User: The target is an anti-sigma factor antagonist from Mycolicibacterium: MSPDPATCTIDERRIGAVTVLAVTGTVDMITSPQLEAALTAAIAETPQAIIVDLSAVDFLASTGMGVLVAAHDALPAGIRFAVVADGPATSRPLDLIGFAGVLGVVPTLDAALSAVTG

The starting design is a 93-residue minibinder: SEAATRRYMLNMLDILERVVRKRLRKAKRRGKPEHVKTFKKLLKKVKKLRKAIKAGEDLGKVLKAFFMLMDRAIAYVLKVQDENAAEDAANNN

Backbone model:
Amino acid sequence: MSPDPATCTIDERRIGAVTVLAVTGTVDMITSPQLEAALTAAIAETPQAIIVDLSAVDFLASTGMGVLVAAHDALPAGIRFAVVADGPATSRPLDLIGFAGVLGVVPTLDAALSAVTG
Amino acid sequence: SEAATRRYMLNMLDILERVVRKRLRKAKRRGKPEHVKTFKKLLKKVKKLRKAIKAGEDLGKVLKAFFMLMDRAIAYVLKVQDENAAEDAANNN
Repeated sequence: MSPDPATCTIDERRIGAVTVLAVTGTVDMITSPQLEAALTAAIAETPQAIIVDLSAVDFLASTGMGVLVAAHDALPAGIRFAVVADGPATSRPLDLIGFAGVLGVVPTLDAALSAVTG
Repeated sequence: SEAATRRYMLNMLDILERVVRKRLRKAKRRGKPEHVKTFKKLLKKVKKLRKAIKAGEDLGKVLKAFFMLMDRAIAYVLKVQDENAAEDAANNN
């Protein structure tokens, strides 16, 4: 199947006991199932924390925002959560609808690591 | 569950309504009738969708309409915010 212009790639990596999901591209109704699957798999591995890094995301639709909130709400006790977002495509819409605090949105990966290890 | 999903949508529509009403008041104060008209249209869509969700209309159908309305409303609010900021910057120069 030829590539869809709206693409989403997710790179998973570990920083100590923290799993980082680095998301690139578009998170919308078509691609958000990829993010959902990655989060489900990461949670099943029971890391100490999960960081969703949206710094390379150029569009975050409300379906993607819903996936993030659902993952946060389904998180087993003791697993911490943060989102890296600092841009017009991500942090602005999350802040507008009041998700920034709930999701632990911070502007940089270093800030997210501090938040989930502190 | 379907009931939890409906509650989530209704809670989010309450948040969106508050955001849009705040921006509608600002558009009125700034004398922006084109913005006022669009914000009022968005509020009518919120009201219609809330009614459909409470009436038990098909979950897949209302969920799709919910995400589309959220995306449209968020995009428009942010667009108006940027237009207002550009206008304010121009007036200060």

How does it sit on the target?

Reply: All structures and effects described here come from computation, not experiment. On binder helix 1, Met12, Ile15 and Val19 meet the target's Phe99, Ile97 and Leu96, respectively. On helix 3, Ile74, Val77 and Leu78 also gather around Leu96. Polar contacts flank this hydrophobic patch: binder Phe67 and Asp71 hydrogen-bond to target Ser62, while Gln81 and Asp82 engage target Arg92.

User: After Phe67→His in the binder, does binding go down?

Reply: No, predicted binding goes up. Both rings rest against target Ser62 and Thr63, but histidine bonds to Ser62 through its side chain, where phenylalanine uses its backbone. A polar ring may suit these hydroxyl-bearing residues better, even though binder Asp71 loses a bond to Ser62. His67 enters the parent sequence, the basis for further changes and comparisons.

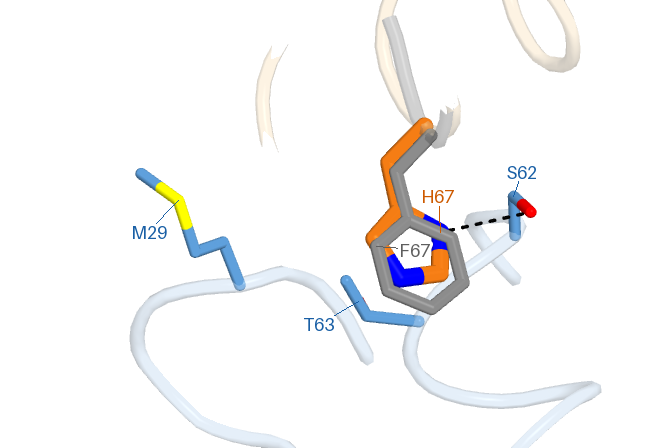
Phe67→His, with the old side chain gray, the new one orange, and target Met29, Ser62 and Thr63 blue. The close-ups each come from a single predicted structure, whose polar contacts are dashed; the text follows the consensus of the predictions, so the two can differ.

User: With Thr38→Lys, is the complex more or less stable?

Reply: About equally stable, as modelled. Neither residue keeps contact with the target from this helix 2 position. Only improvements are carried forward, so Thr38 stays.

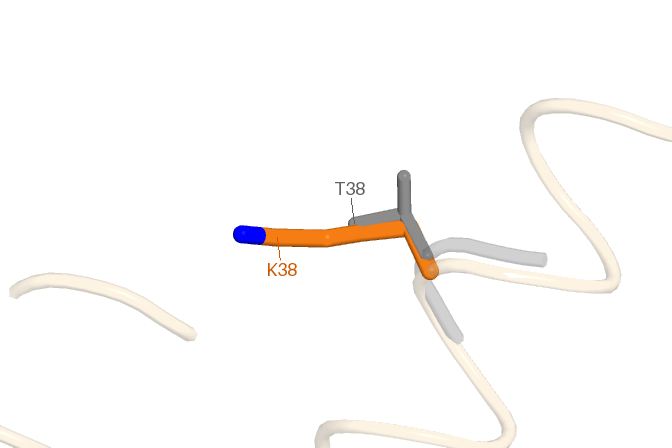
Thr38→Lys, with no target residue close enough to draw.

User: Does Val19→Trp favour binding or disfavour it?

Reply: It strongly disfavours predicted binding. Valine simply rests against target Leu96; tryptophan also reaches Ile97 and hydrogen-bonds to the Leu96 backbone. Those added contacts don't explain the drop, though the bulky ring may be hard to accommodate.

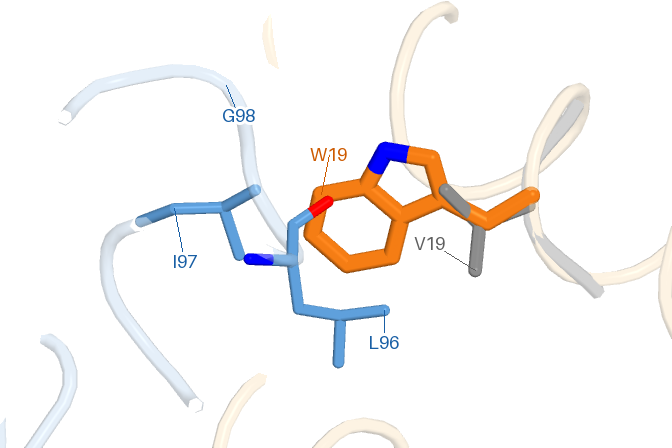
Val19→Trp beside target Leu96, Ile97 and Gly98.

User: State whether Gly60→Ala is favourable or unfavourable.

Reply: Neither; the prediction looks neutral. Alanine generally suits helices better than glycine, but neither has a lasting target contact here on helix 3.

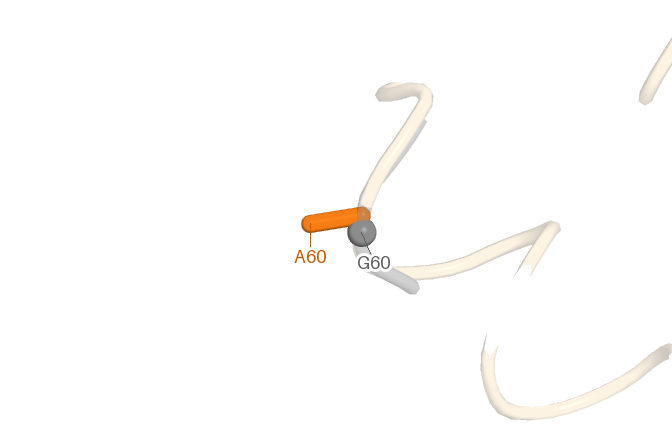
Gly60→Ala, with no target residue within drawing range.

User: Rate Ile15→Arg as positive, negative or null for affinity.

Reply: Null is expected. This candidate trades hydrophobic contact with target Ile97 for hydrogen bonds to the backbone of Ile97 and Gly98, plus contact with Phe99. The gains and losses may cancel.

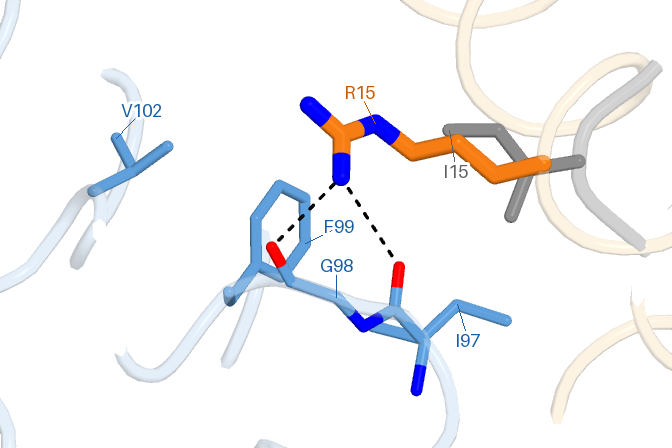
Ile15→Arg near target Ile97, Gly98, Phe99 and Val102.

User: Does binding drop after Tyr8→Leu?

Reply: Yes, it is predicted to drop. From helix 1, tyrosine only grazes target Gly66, Val69 and Phe99, and leucine holds no contact. Even that light touch seems to be useful.

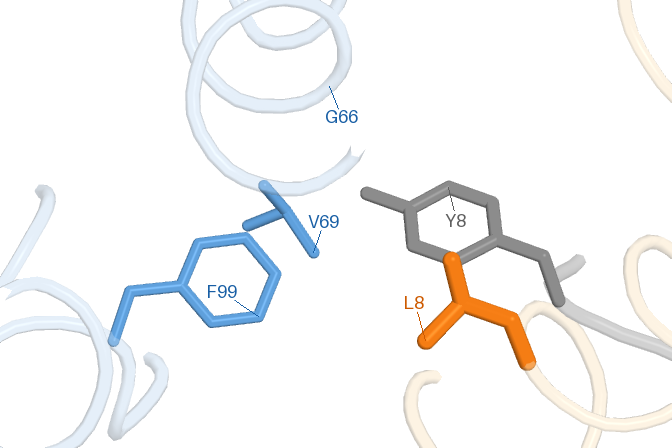
Tyr8→Leu with target Gly66, Val69 and Phe99.

User: Would Val77→Glu make the complex more or less stable?

Reply: Much less stable, in the model. Glutamate still meets target Leu96, but binder Val19 loses its contact with that leucine. Burying a charge in this hydrophobic cluster is probably costly.

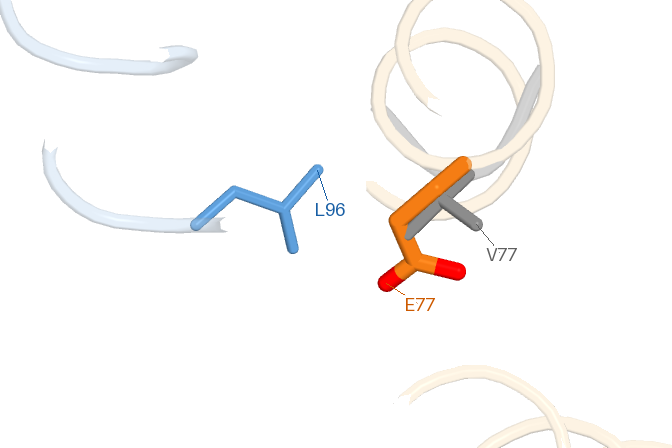
Val77→Glu beside target Leu96.

User: Does Asp71→Leu help binding or hinder it?

Reply: It is predicted to hinder it greatly. Aspartate sits against target Ala61 and hydrogen-bonds to the Ser62 backbone, which a leucine side chain cannot do. That may be the cause, but this candidate cannot be placed reliably on the target, so its contacts are unknown.

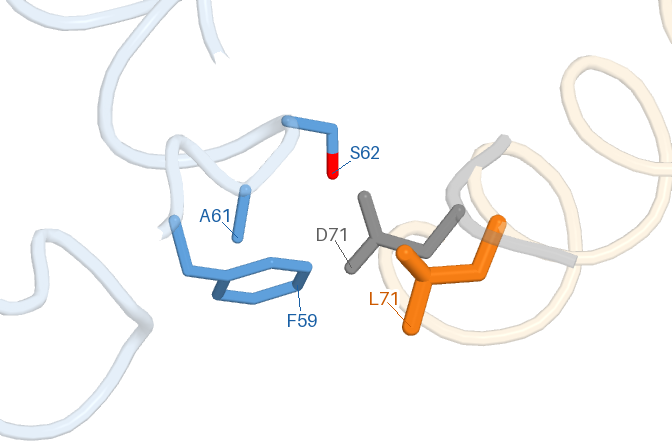
Asp71→Leu with target Phe59, Ala61 and Ser62.

User: Is Asp82→Trp favourable or unfavourable for binding?

Reply: Unfavourable, as computed. The salt bridge to target Arg92 disappears, tryptophan finds no lasting partner, and binder Gln81 also loses its bond to Arg92. The negative charge probably helps secure this end of helix 3.

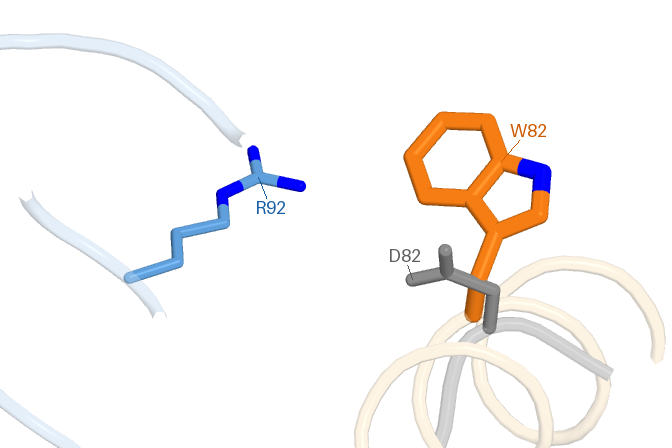
Asp82→Trp with target Arg92.

User: How does His67→Gln rate for affinity?

Reply: Most likely null, by the prediction. Glutamine gives up histidine's contacts with target Ser62, hydrogen-bonds to Thr63 and the Met29 backbone, and touches Ala61. Binder Leu63 and Phe66 gain contacts, while Gln81 loses its bond to target Arg92. The rearrangement brings no clear advantage, so His67 stays.

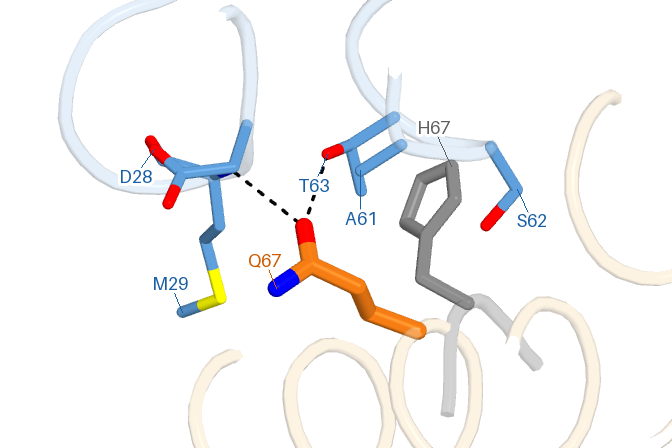
His67→Gln among target Asp28, Met29, Ala61, Ser62 and Thr63.

User: After Val77→Phe, does binding go down?

Reply: Yes, predicted binding falls sharply. Phenylalanine only skims target Leu96, against which valine sits well. Binder Val19 and Ile74 also lose Leu96, and Ile15 loses target Ile97. The large ring probably wedges the surfaces apart, so hydrophobicity alone seems insufficient here.

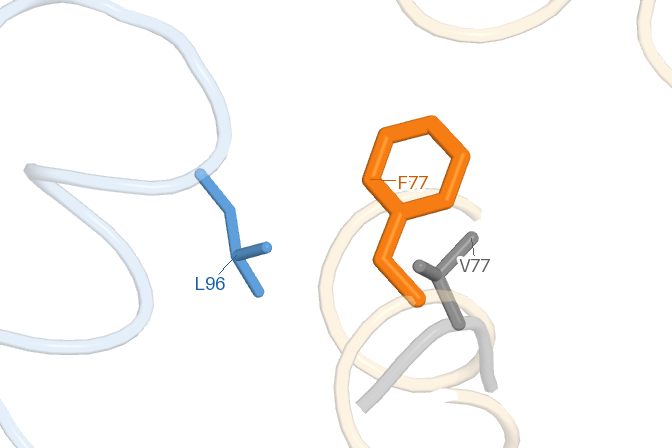
Val77→Phe beside target Leu96.

User: If Tyr8→Arg goes in, is the complex more or less stable?

Reply: Less stable, by computation. Like leucine, arginine loses tyrosine's light contact with target Gly66, Val69 and Phe99, suggesting that length cannot replace the ring. In both candidates, binder Asp71 regains a bond to target Ser62 without making up the difference.

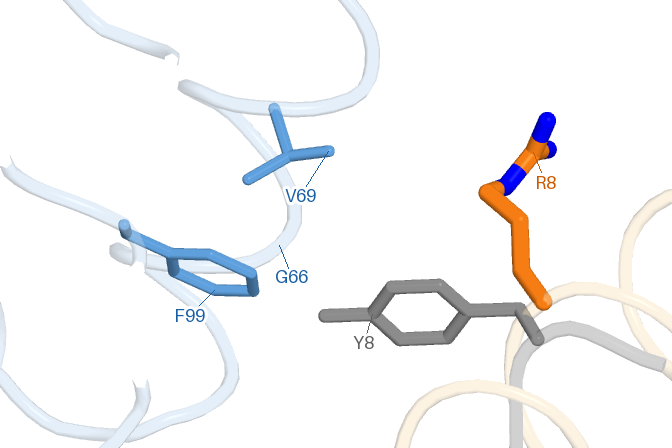
Tyr8→Arg with target Gly66, Val69 and Phe99.

User: Does Ile15→Tyr favour binding or disfavour it?

Reply: Neither, it seems from the model. Tyrosine keeps the contact with target Ile97 and adds Gly98. Together with the arginine result, this suggests room for varied large side chains.

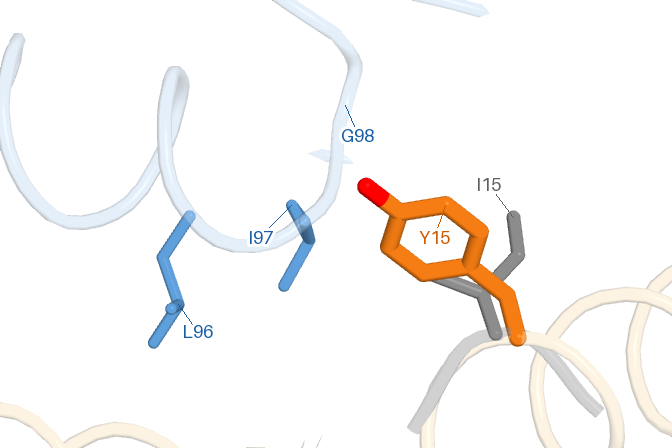
Ile15→Tyr near target Leu96, Ile97 and Gly98.

User: State whether Met12→Gln is favourable or unfavourable.

Reply: Neither; predicted binding stays level. In the parent sequence, methionine touches target Ile97 and Phe99. Glutamine keeps only Phe99, apparently at little cost.

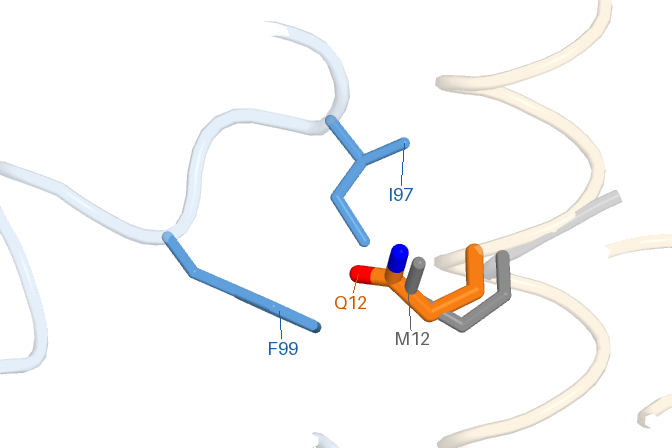
Met12→Gln beside target Ile97 and Phe99.

User: Rate His67→Thr for affinity.

Reply: Negative is expected. Threonine retains contact with target Thr63 but loses Ser62, and binder Gln81 lets go of target Arg92. New hydrogen bonds from binder Tyr8 and Asp71 do not compensate. Threonine may be too short to make the bonds available to histidine or glutamine.

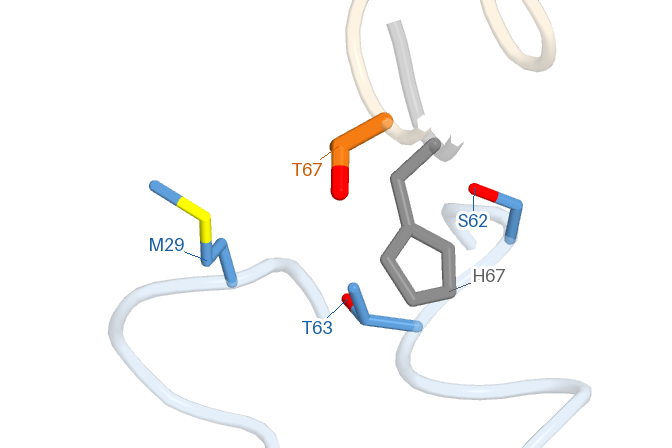
His67→Thr with target Met29, Ser62 and Thr63.

User: Does binding go down after Met12→Thr?

Reply: No, it is predicted to go up. Threonine keeps target Phe99 and gives up Ile97, which gains contact with binder Leu16 and loses it with Ile74. Since glutamine also keeps only Phe99 without benefit, threonine's compact shape may be what lets helix 1 settle better. Thr12 joins the parent sequence.

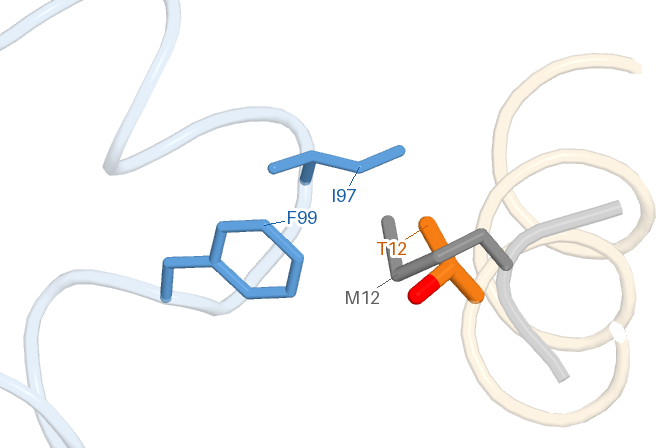
Met12→Thr beside target Ile97 and Phe99.

User: Which candidate is best overall?

Reply: The one carrying Met12→Thr/Phe67→His. Its interface is confidently modelled, and its predicted binding is far better than the starting design's. Its sequence is: SEAATRRYMLNTLDILERVVRKRLRKAKRRGKPEHVKTFKKLLKKVKKLRKAIKAGEDLGKVLKAFHMLMDRAIAYVLKVQDENAAEDAANNN

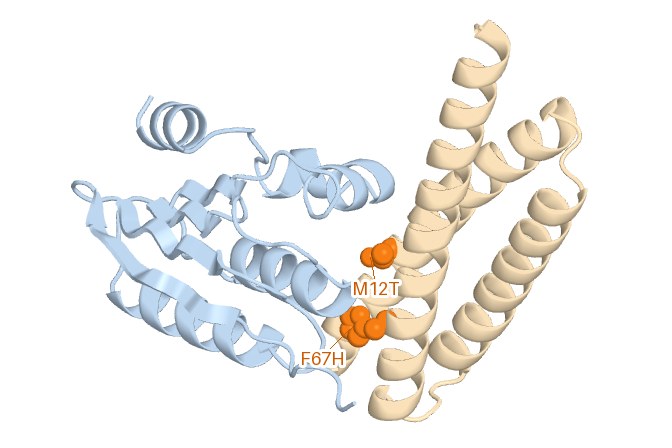
The whole final complex, with the target pale blue, the binder pale orange, and the Thr12 and His67 side chains as orange spheres.

User: What does this target want from a binder?

Reply: The predictions favour close hydrophobic packing around target Pro93, Leu96 and Ile97, supplied by binder Ile15, Leu16, Val19, Met70, Ile74, Val77 and Leu78. Beside target Phe99, they prefer a compact threonine at binder position 12 and a tyrosine at 8, which also meets target Val69.

On the polar flanks, they favour binder His67 and Asp71 at target Ser62, and Gln81 and Asp82 at target Arg92. Glutamine is a comparable option at binder position 67, and position 15 tolerates arginine or tyrosine.

They argue against bulky rings at binder positions 19 and 77, a negative charge at 77, a short threonine at 67, loss of the ring at 8, and hydrophobic replacements for Asp71 or Asp82.